The binder, a nanobody, covered a helical surface of a Corynebacterium isochorismatase, where aliphatic and aromatic side chains lay beside polar and charged ones.

Target sequence: MIEQARIIGDIATITDTNPESLSADTVLADHGLDSLRLMTLVEDWRAAGVEIDYYEMFSLRTLGEWLEHLNVEQG

Starting nanobody sequence: QVQLQESGGGLVQAGGSLRLSCAASGISISDSLLAWYRQTPGKQRERIAIILALDRTRYVDSVKGRFTISRDDAKNTMYLQMNSLIPEDTAVYYCNLLMMADGELLEFWGRGTQVTVSS

Here is the predicted structure of the unmutated complex.
């Protein structure tokens, strides 16, 4: 399990944006999260022990979808 | 056609240095995850260094401080600078490129280059 605050913070950092500008409806690709940045987040979270797949994350669009997916995927 | 071509391997004495190159053709390295792997006989291929977004780099502990991964986008080439080599570094070294294109995750490998470190 990965904390929502960490997910939001990591996205804000890699896209160089304020975490306060992110909401559940934010479309991450439009907010600066390109494929390389997405793959980088997956690598960072895998290193922290989270089991996630690049392809699963590419199929999601919004921050809300990401948060729901990552909160459910505990193993 | 996408091709990755490693060069710079060979025989070196312990304590020496080598610089590996991986030249890419048919694809740009600028939007890709770039990594070096190595494999010794009887063991699984191991990722030893990776370049991530914003030029963030990560290394396995056994090479930290001795190896440096880098890239030159103008030459479409990545490098592995290998210093303070020890016999345990003897392996075939492979470059690896991972990217997303048209909703597909694509992975490319070089053919490998042998590095042999003598005592």

All structures and outcomes were computed, and none was tested experimentally. Numbering ran sequentially along each chain rather than by an antibody scheme. Each candidate carried several binder swaps and was compared with the parent, the best design up to that point.

## Candidate 1

Grafting Asp31Leu/Arg56Tyr/Met99Asp onto the starting design greatly loosened its predicted grip. No reliable placement emerged, so the new contacts were unknown. In CDR2, Arg56 had formed a salt bridge with target Asp44, which neutral tyrosine could not reproduce. The other two positions had only grazed the target.

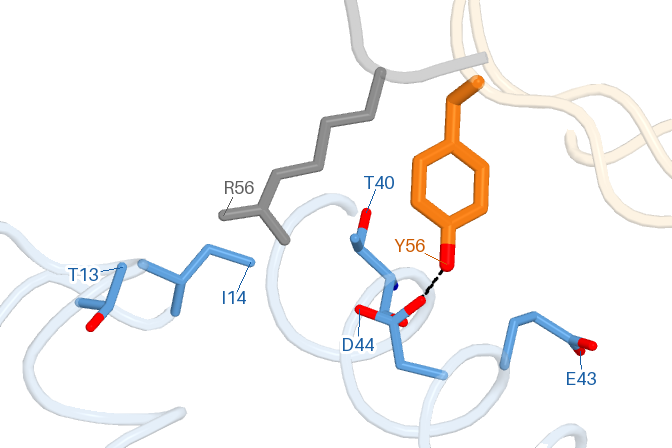
Arg56Tyr near target Ile14, Thr40, Glu43 and Asp44, with the old side chain gray, the new one orange and target residues blue. These views use one predicted model apiece and draw its polar contacts as dashes; the text counts only contacts that most of the models share.

## Candidate 2

The model indicated that Ala53Ile/Leu98Ile/Met100Asn severely weakened the interface. Both isoleucines kept their predecessors' contacts, including the backbone hydrogen bond from position 53 to target Thr40. In CDR3, Asn100 still met target Phe58 and added a hydrogen bond to target Ser35. That bond may have been poor compensation for losing a nonpolar side chain beside an aromatic ring.

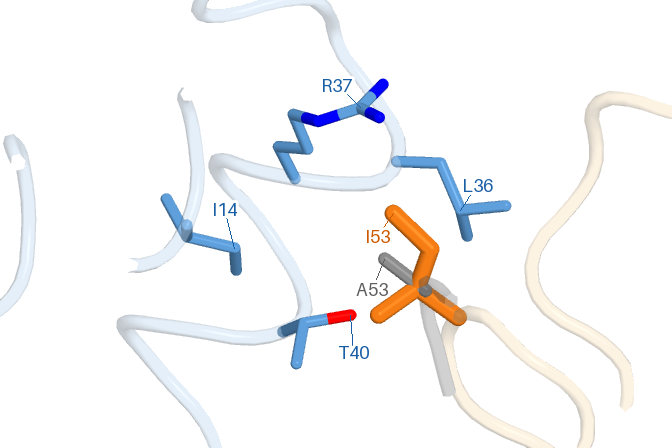
Ala53Ile near target Leu36, Arg37 and Thr40.

## Candidate 3

By the model's account, Leu33Met/Leu54Met/Arg58Lys likely diminished binding. Met33, in CDR1, retained target Met39 and Tyr54 but lost Leu36, while binder Met54 only brushed target Ile14. Lys58 preserved the salt bridge to target Asp44 without arginine's hydrogen bond to the Glu43 backbone. Conserving chemical class thus did not conserve every contact.

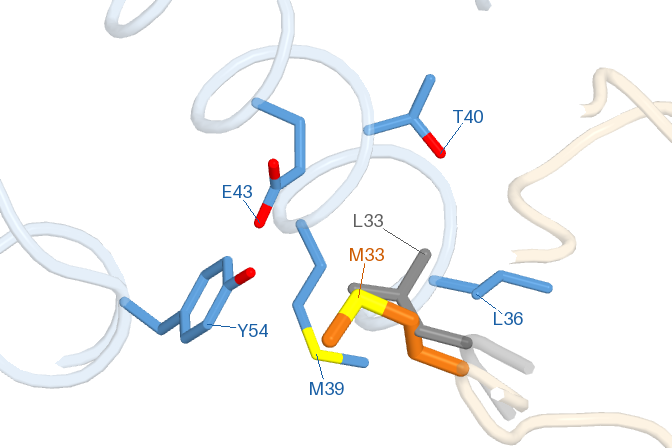
Leu33Met near target Leu36, Met39 and Tyr54.

## Candidate 4

Modeling suggested that, with Asp31Gly/Leu33Arg/Met99Leu, the binder lost much of its affinity. Positions 31 and 99 stayed marginal. Leu33 had rested against target Leu36, Met39 and Tyr54, whereas Arg33 kept only Tyr54, suggesting that a charge suited this hydrophobic patch poorly. Binder Arg47 also came close to the like-charged target Arg46.

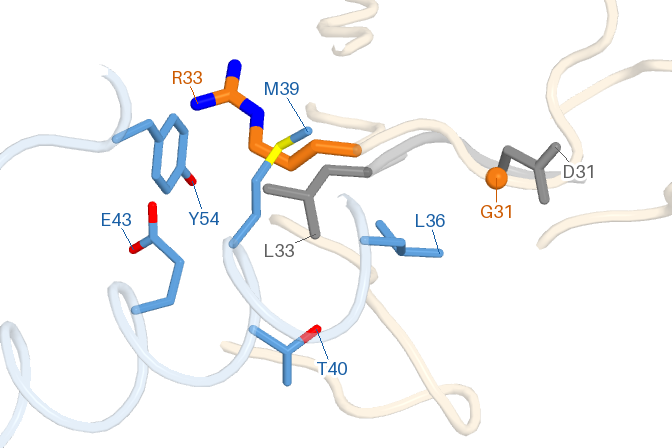
Leu33Arg and Asp31Gly near target Leu36, Met39 and Tyr54.

## Candidate 5

Introducing Leu52Met/Met99Phe/Gly103Ser improved the predicted grip, and this candidate became the parent. Met52 lay against target Thr40 and Glu43, as leucine had. Phe99 made no lasting contact, and Ser103 remained peripheral. Binder Ile50 gained target Glu43 and binder Arg56 gained target Ile14, although Leu98 lost target Met39 and Arg58 lost its bond to the target backbone. Flexible methionine may have let CDR2 settle differently, but its contribution was not isolated.

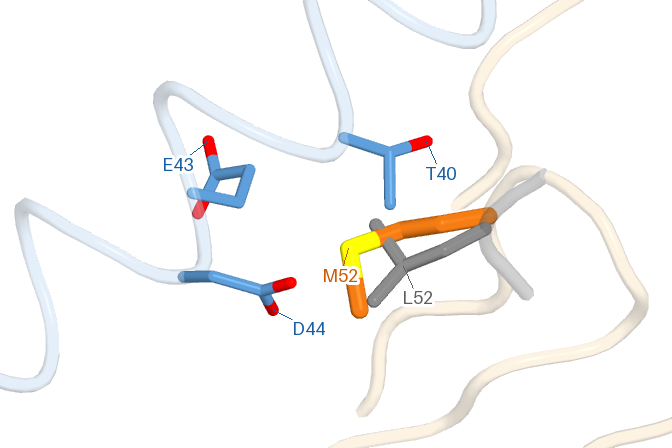
Leu52Met near target Thr40, Glu43 and Asp44.

## Candidate 6

In the model, Leu98Tyr/Met100Leu/Leu105Ala strengthened the interface, and all three swaps were carried forward. Tyr98 reached target Met39 as well as Tyr54. Where Met100 had met target Ser35 and Phe58, Leu100 also engaged Met39, Tyr54 and Tyr55. Ala105 gave up leucine's contact with target Tyr54. Broader packing by the ring and the branched side chain plausibly outweighed that loss.

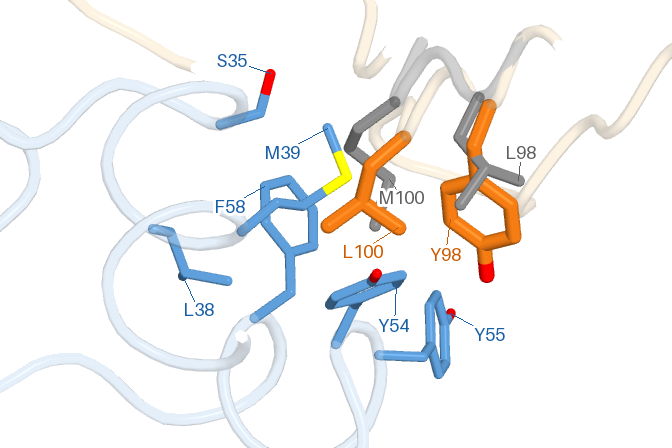
Met100Leu and Leu98Tyr near target Ser35, Met39, Tyr54, Tyr55 and Phe58.

## Candidate 7

According to the model, Ala53Leu/Arg58Gln/Leu100Phe likely reduced binding sharply. The complex could not be positioned with confidence. Glutamine removed the charge that had paired with target Asp44. Larger side chains may also have crowded position 53, beside target Leu36, Arg37 and Thr40, or position 100, among the target's aromatic rings.

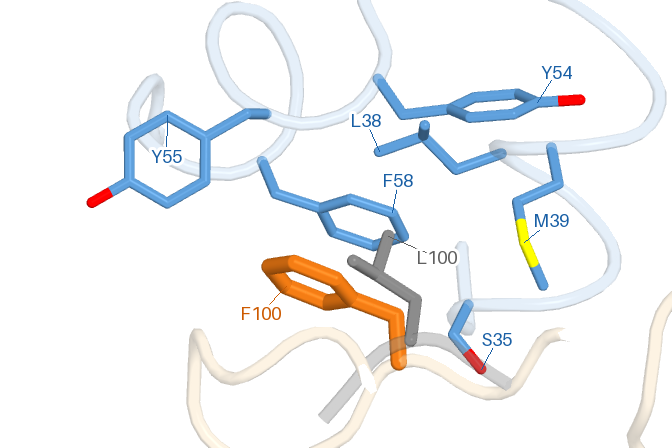
Leu100Phe near target Met39, Tyr54, Tyr55 and Phe58.

## Candidate 8

Modeling suggested a large loss of affinity upon Leu33Arg/Ala53Gly/Asp102Gln. No dependable binding geometry was found. Arginine again replaced a leucine that had faced target Met39 and Tyr54, and glycine removed the methyl group beside target Thr40. Either seemed a likelier cause than the swap at Asp102, which had only skirted the target.

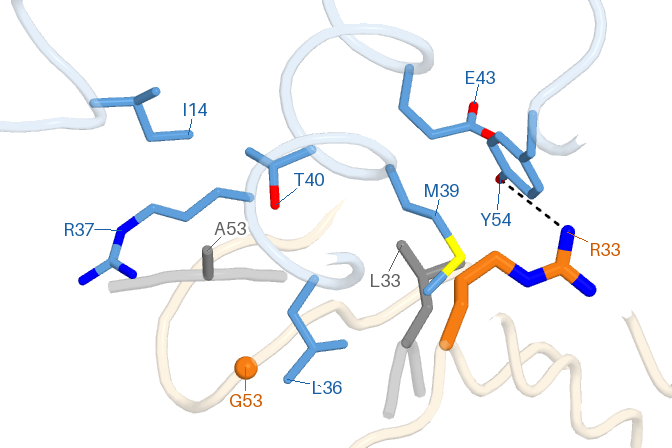
Leu33Arg and Ala53Gly near target Leu36, Arg37, Met39, Thr40 and Tyr54.

## Candidate 9

Grafting Arg58Tyr/Tyr98Asn/Ala101Gly onto the parent loosened its computed hold. Tyr58 replaced the salt bridge to target Asp44 with a hydrogen bond. The shorter Asn98 kept target Tyr54 but lost Met39, and binder Leu100 lost target Tyr55, while Gly101 stayed marginal. Both charge pairing and nonpolar coverage therefore appeared to suffer.

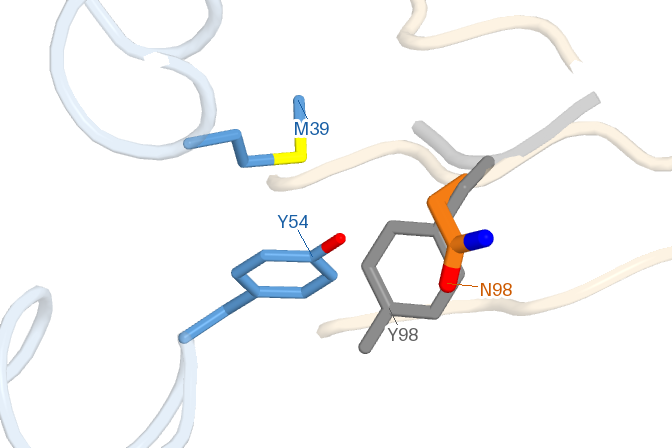
Tyr98Asn near target Met39 and Tyr54.

## Candidate 10

The model had Asp31Trp/Leu100Met/Asp102Phe weakening the interface substantially. Trp31 leaned on target Asp34, and Phe102 hardly reached target Phe58. Met100 kept target Met39, Tyr54, Tyr55 and Phe58 and formed a backbone hydrogen bond to Ser35. These contacts did not explain so large a decline, although exchanging two acids for mostly exposed aromatic rings may have contributed.

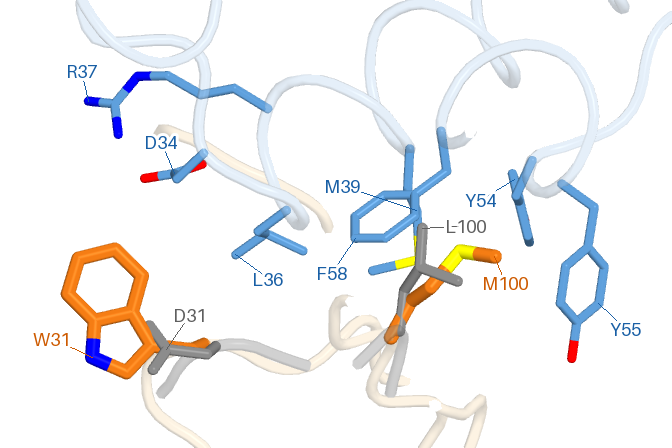
Leu100Met and Asp31Trp near target Asp34, Met39, Tyr54, Tyr55 and Phe58.

## Candidate 11

Judging by the model, Ala53Gly/Tyr98Arg/Leu100Gln likely impaired binding severely. The binder's placement was too uncertain for contacts to be assigned. The swaps trimmed Ala53 and put charged or polar groups where Tyr98 and Leu100 had covered target Met39 and Tyr54, probably a poor match for that nonpolar surface.

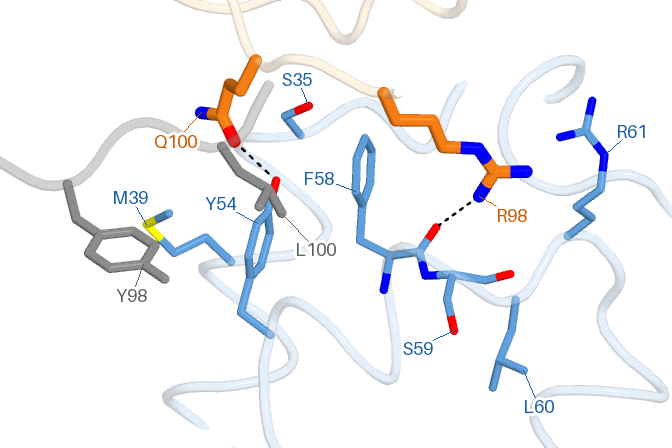
Leu100Gln and Tyr98Arg near target Ser35, Met39, Tyr54 and Phe58.

## Candidate 12

Modeling indicated that, with Ser30Thr/Leu33Phe/Leu100Val, affinity fell steeply. Thr30 stayed at the rim. Phe33 gained target Leu36 and Glu43 and kept Met39, but lost Tyr54. Val100 retained target Ser35, now with a backbone hydrogen bond, and Phe58, yet lost Met39, Tyr54 and Tyr55. Valine was apparently too short to span this patch.

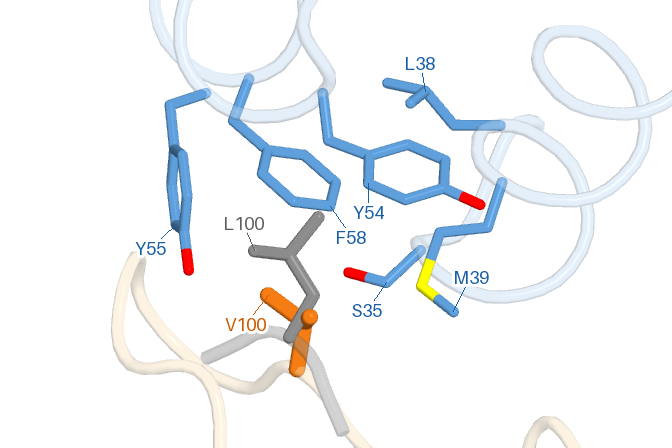
Leu100Val near target Ser35, Met39, Tyr54, Tyr55 and Phe58.

## Candidate 13

Adding Asp31Thr/Ala53Ser/Glu104Asp to the parent greatly loosened its modeled grip. Ser53 retained all of alanine's contacts, and the other two positions remained peripheral, although binder Arg56 lost target Ile14. The contacts gave little explanation for the size of the drop. One possibility was the cost of confining a hydroxyl where a methyl group had fitted.

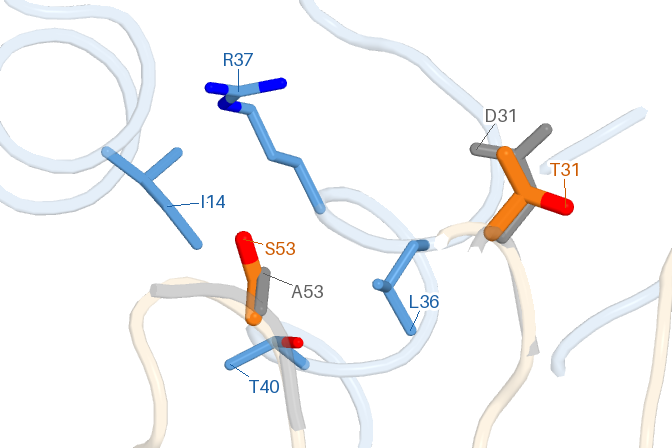
Ala53Ser and Asp31Thr near target Leu36, Arg37 and Thr40.

## Candidate 14

The model reported that Met52Leu/Ala101Glu/Ser103Lys weakened the interface. Leu52 kept target Thr40 and Glu43, and Glu101 only skimmed target Phe58. Lys103 gained a backbone hydrogen bond to target Tyr55, and Arg58 recovered its bond to the target Glu43 backbone. However, binder Arg56 lost target Ile14, a contact that had first appeared alongside Met52. Extra hydrogen bonds were evidently no guarantee of improvement.

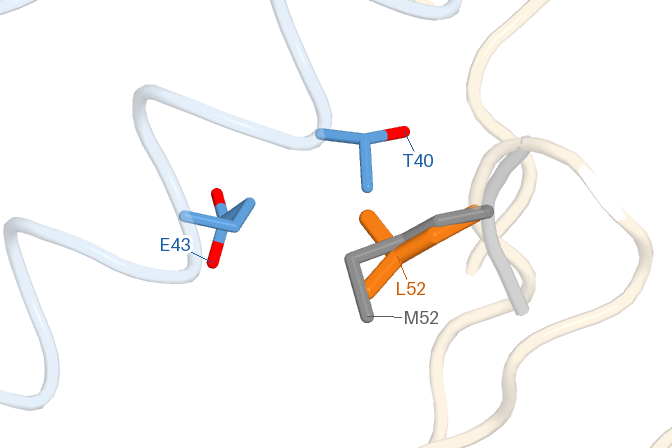
Met52Leu near target Thr40 and Glu43.

## Candidate 15

From the model's output, Asp31Glu/Arg58His/Ser103Gly likely lessened binding. His58 lay against target Glu43 and hydrogen-bonded to Asp44, but the salt bridge was gone, as expected for a shorter, largely neutral side chain. Positions 31 and 103 stayed marginal. Binder Arg56 gained target Thr40, while binder Leu100 lost target Ser35.

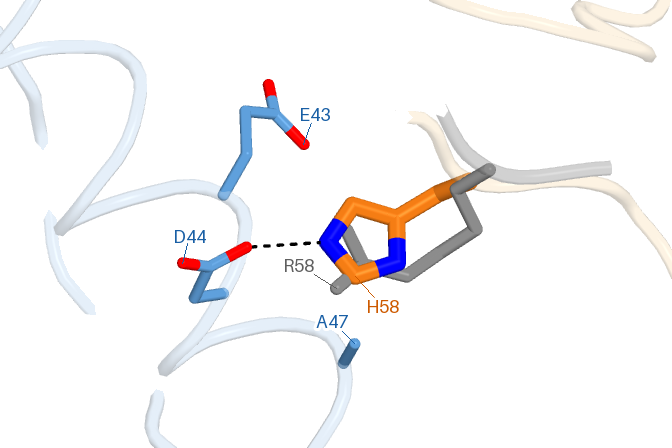
Arg58His near target Glu43, Asp44 and Ala47.

## Candidate 16

Modeling suggested that the binder lost affinity upon Ser32Ala/Met52Leu/Tyr98Pro. Ala32, like serine, only brushed target Leu36. Leu52 kept methionine's partners, but its return again coincided with binder Arg56 losing target Ile14. Pro98 retained target Tyr54 without reaching Met39, and binder Leu100 lost target Tyr55, suggesting that the tyrosine had also supported neighboring CDR3 contacts.

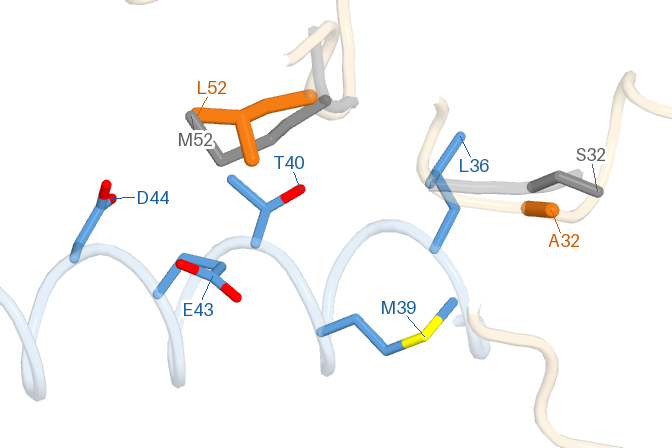
Met52Leu and Ser32Ala near target Leu36, Thr40 and Glu43.

## Candidate 17

Grafting Leu54Val/Tyr98Thr/Ala101His onto the parent sharply loosened its predicted grip. Val54 lost a faint contact with target Ile14, and His101 made no steady contact, though Ser103 gained target Phe58. Thr98 lost target Met39 and binder Leu100 lost target Tyr55, repeating the pattern seen with asparagine and proline at position 98. The contacts left unclear why this decline was larger.

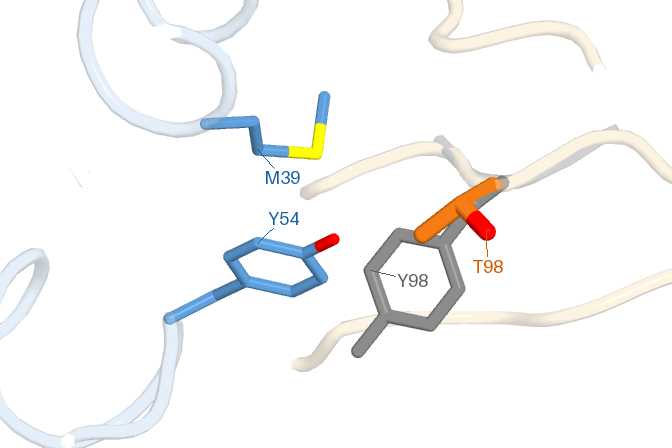
Tyr98Thr near target Met39 and Tyr54.

## Overall design and target preferences

Candidate 6 was the best design, with a confidently modeled interface and predicted binding far better than at the start. It carried Leu52Met/Leu98Tyr/Met99Phe/Met100Leu/Gly103Ser/Leu105Ala.

Final nanobody sequence: QVQLQESGGGLVQAGGSLRLSCAASGISISDSLLAWYRQTPGKQRERIAIIMALDRTRYVDSVKGRFTISRDDAKNTMYLQMNSLIPEDTAVYYCNLYFLADSEALEFWGRGTQVTVSS

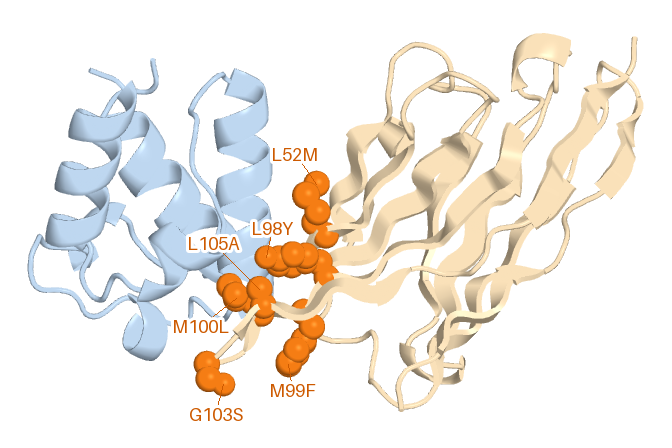
The final complex, with the target pale blue, the binder pale orange and side chains that differ from the start as orange spheres.

Because swaps always came in groups, preferences at single positions remained inferences. Over target Met39, Tyr54, Tyr55 and Phe58, the predictions favored broad hydrophobic coverage, supplied by leucine at binder positions 33 and 100 and tyrosine at 98. Beside target Thr40, they favored methionine at 52 and alanine at 53, whose backbone hydrogen-bonded to that threonine. Every candidate that replaced Ala53, whether with a larger, smaller or polar residue, fared far worse. At the acidic edge, they favored keeping binder Arg47 paired with target Glu43, and binder Arg56 and Arg58 with target Asp44.

The predictions argued against charged or small polar groups on the hydrophobic patch, shorter side chains at 98 or 100, and neutral replacements for Arg56 or Arg58. They also gave no support to trading close nonpolar packing for an extra hydrogen bond.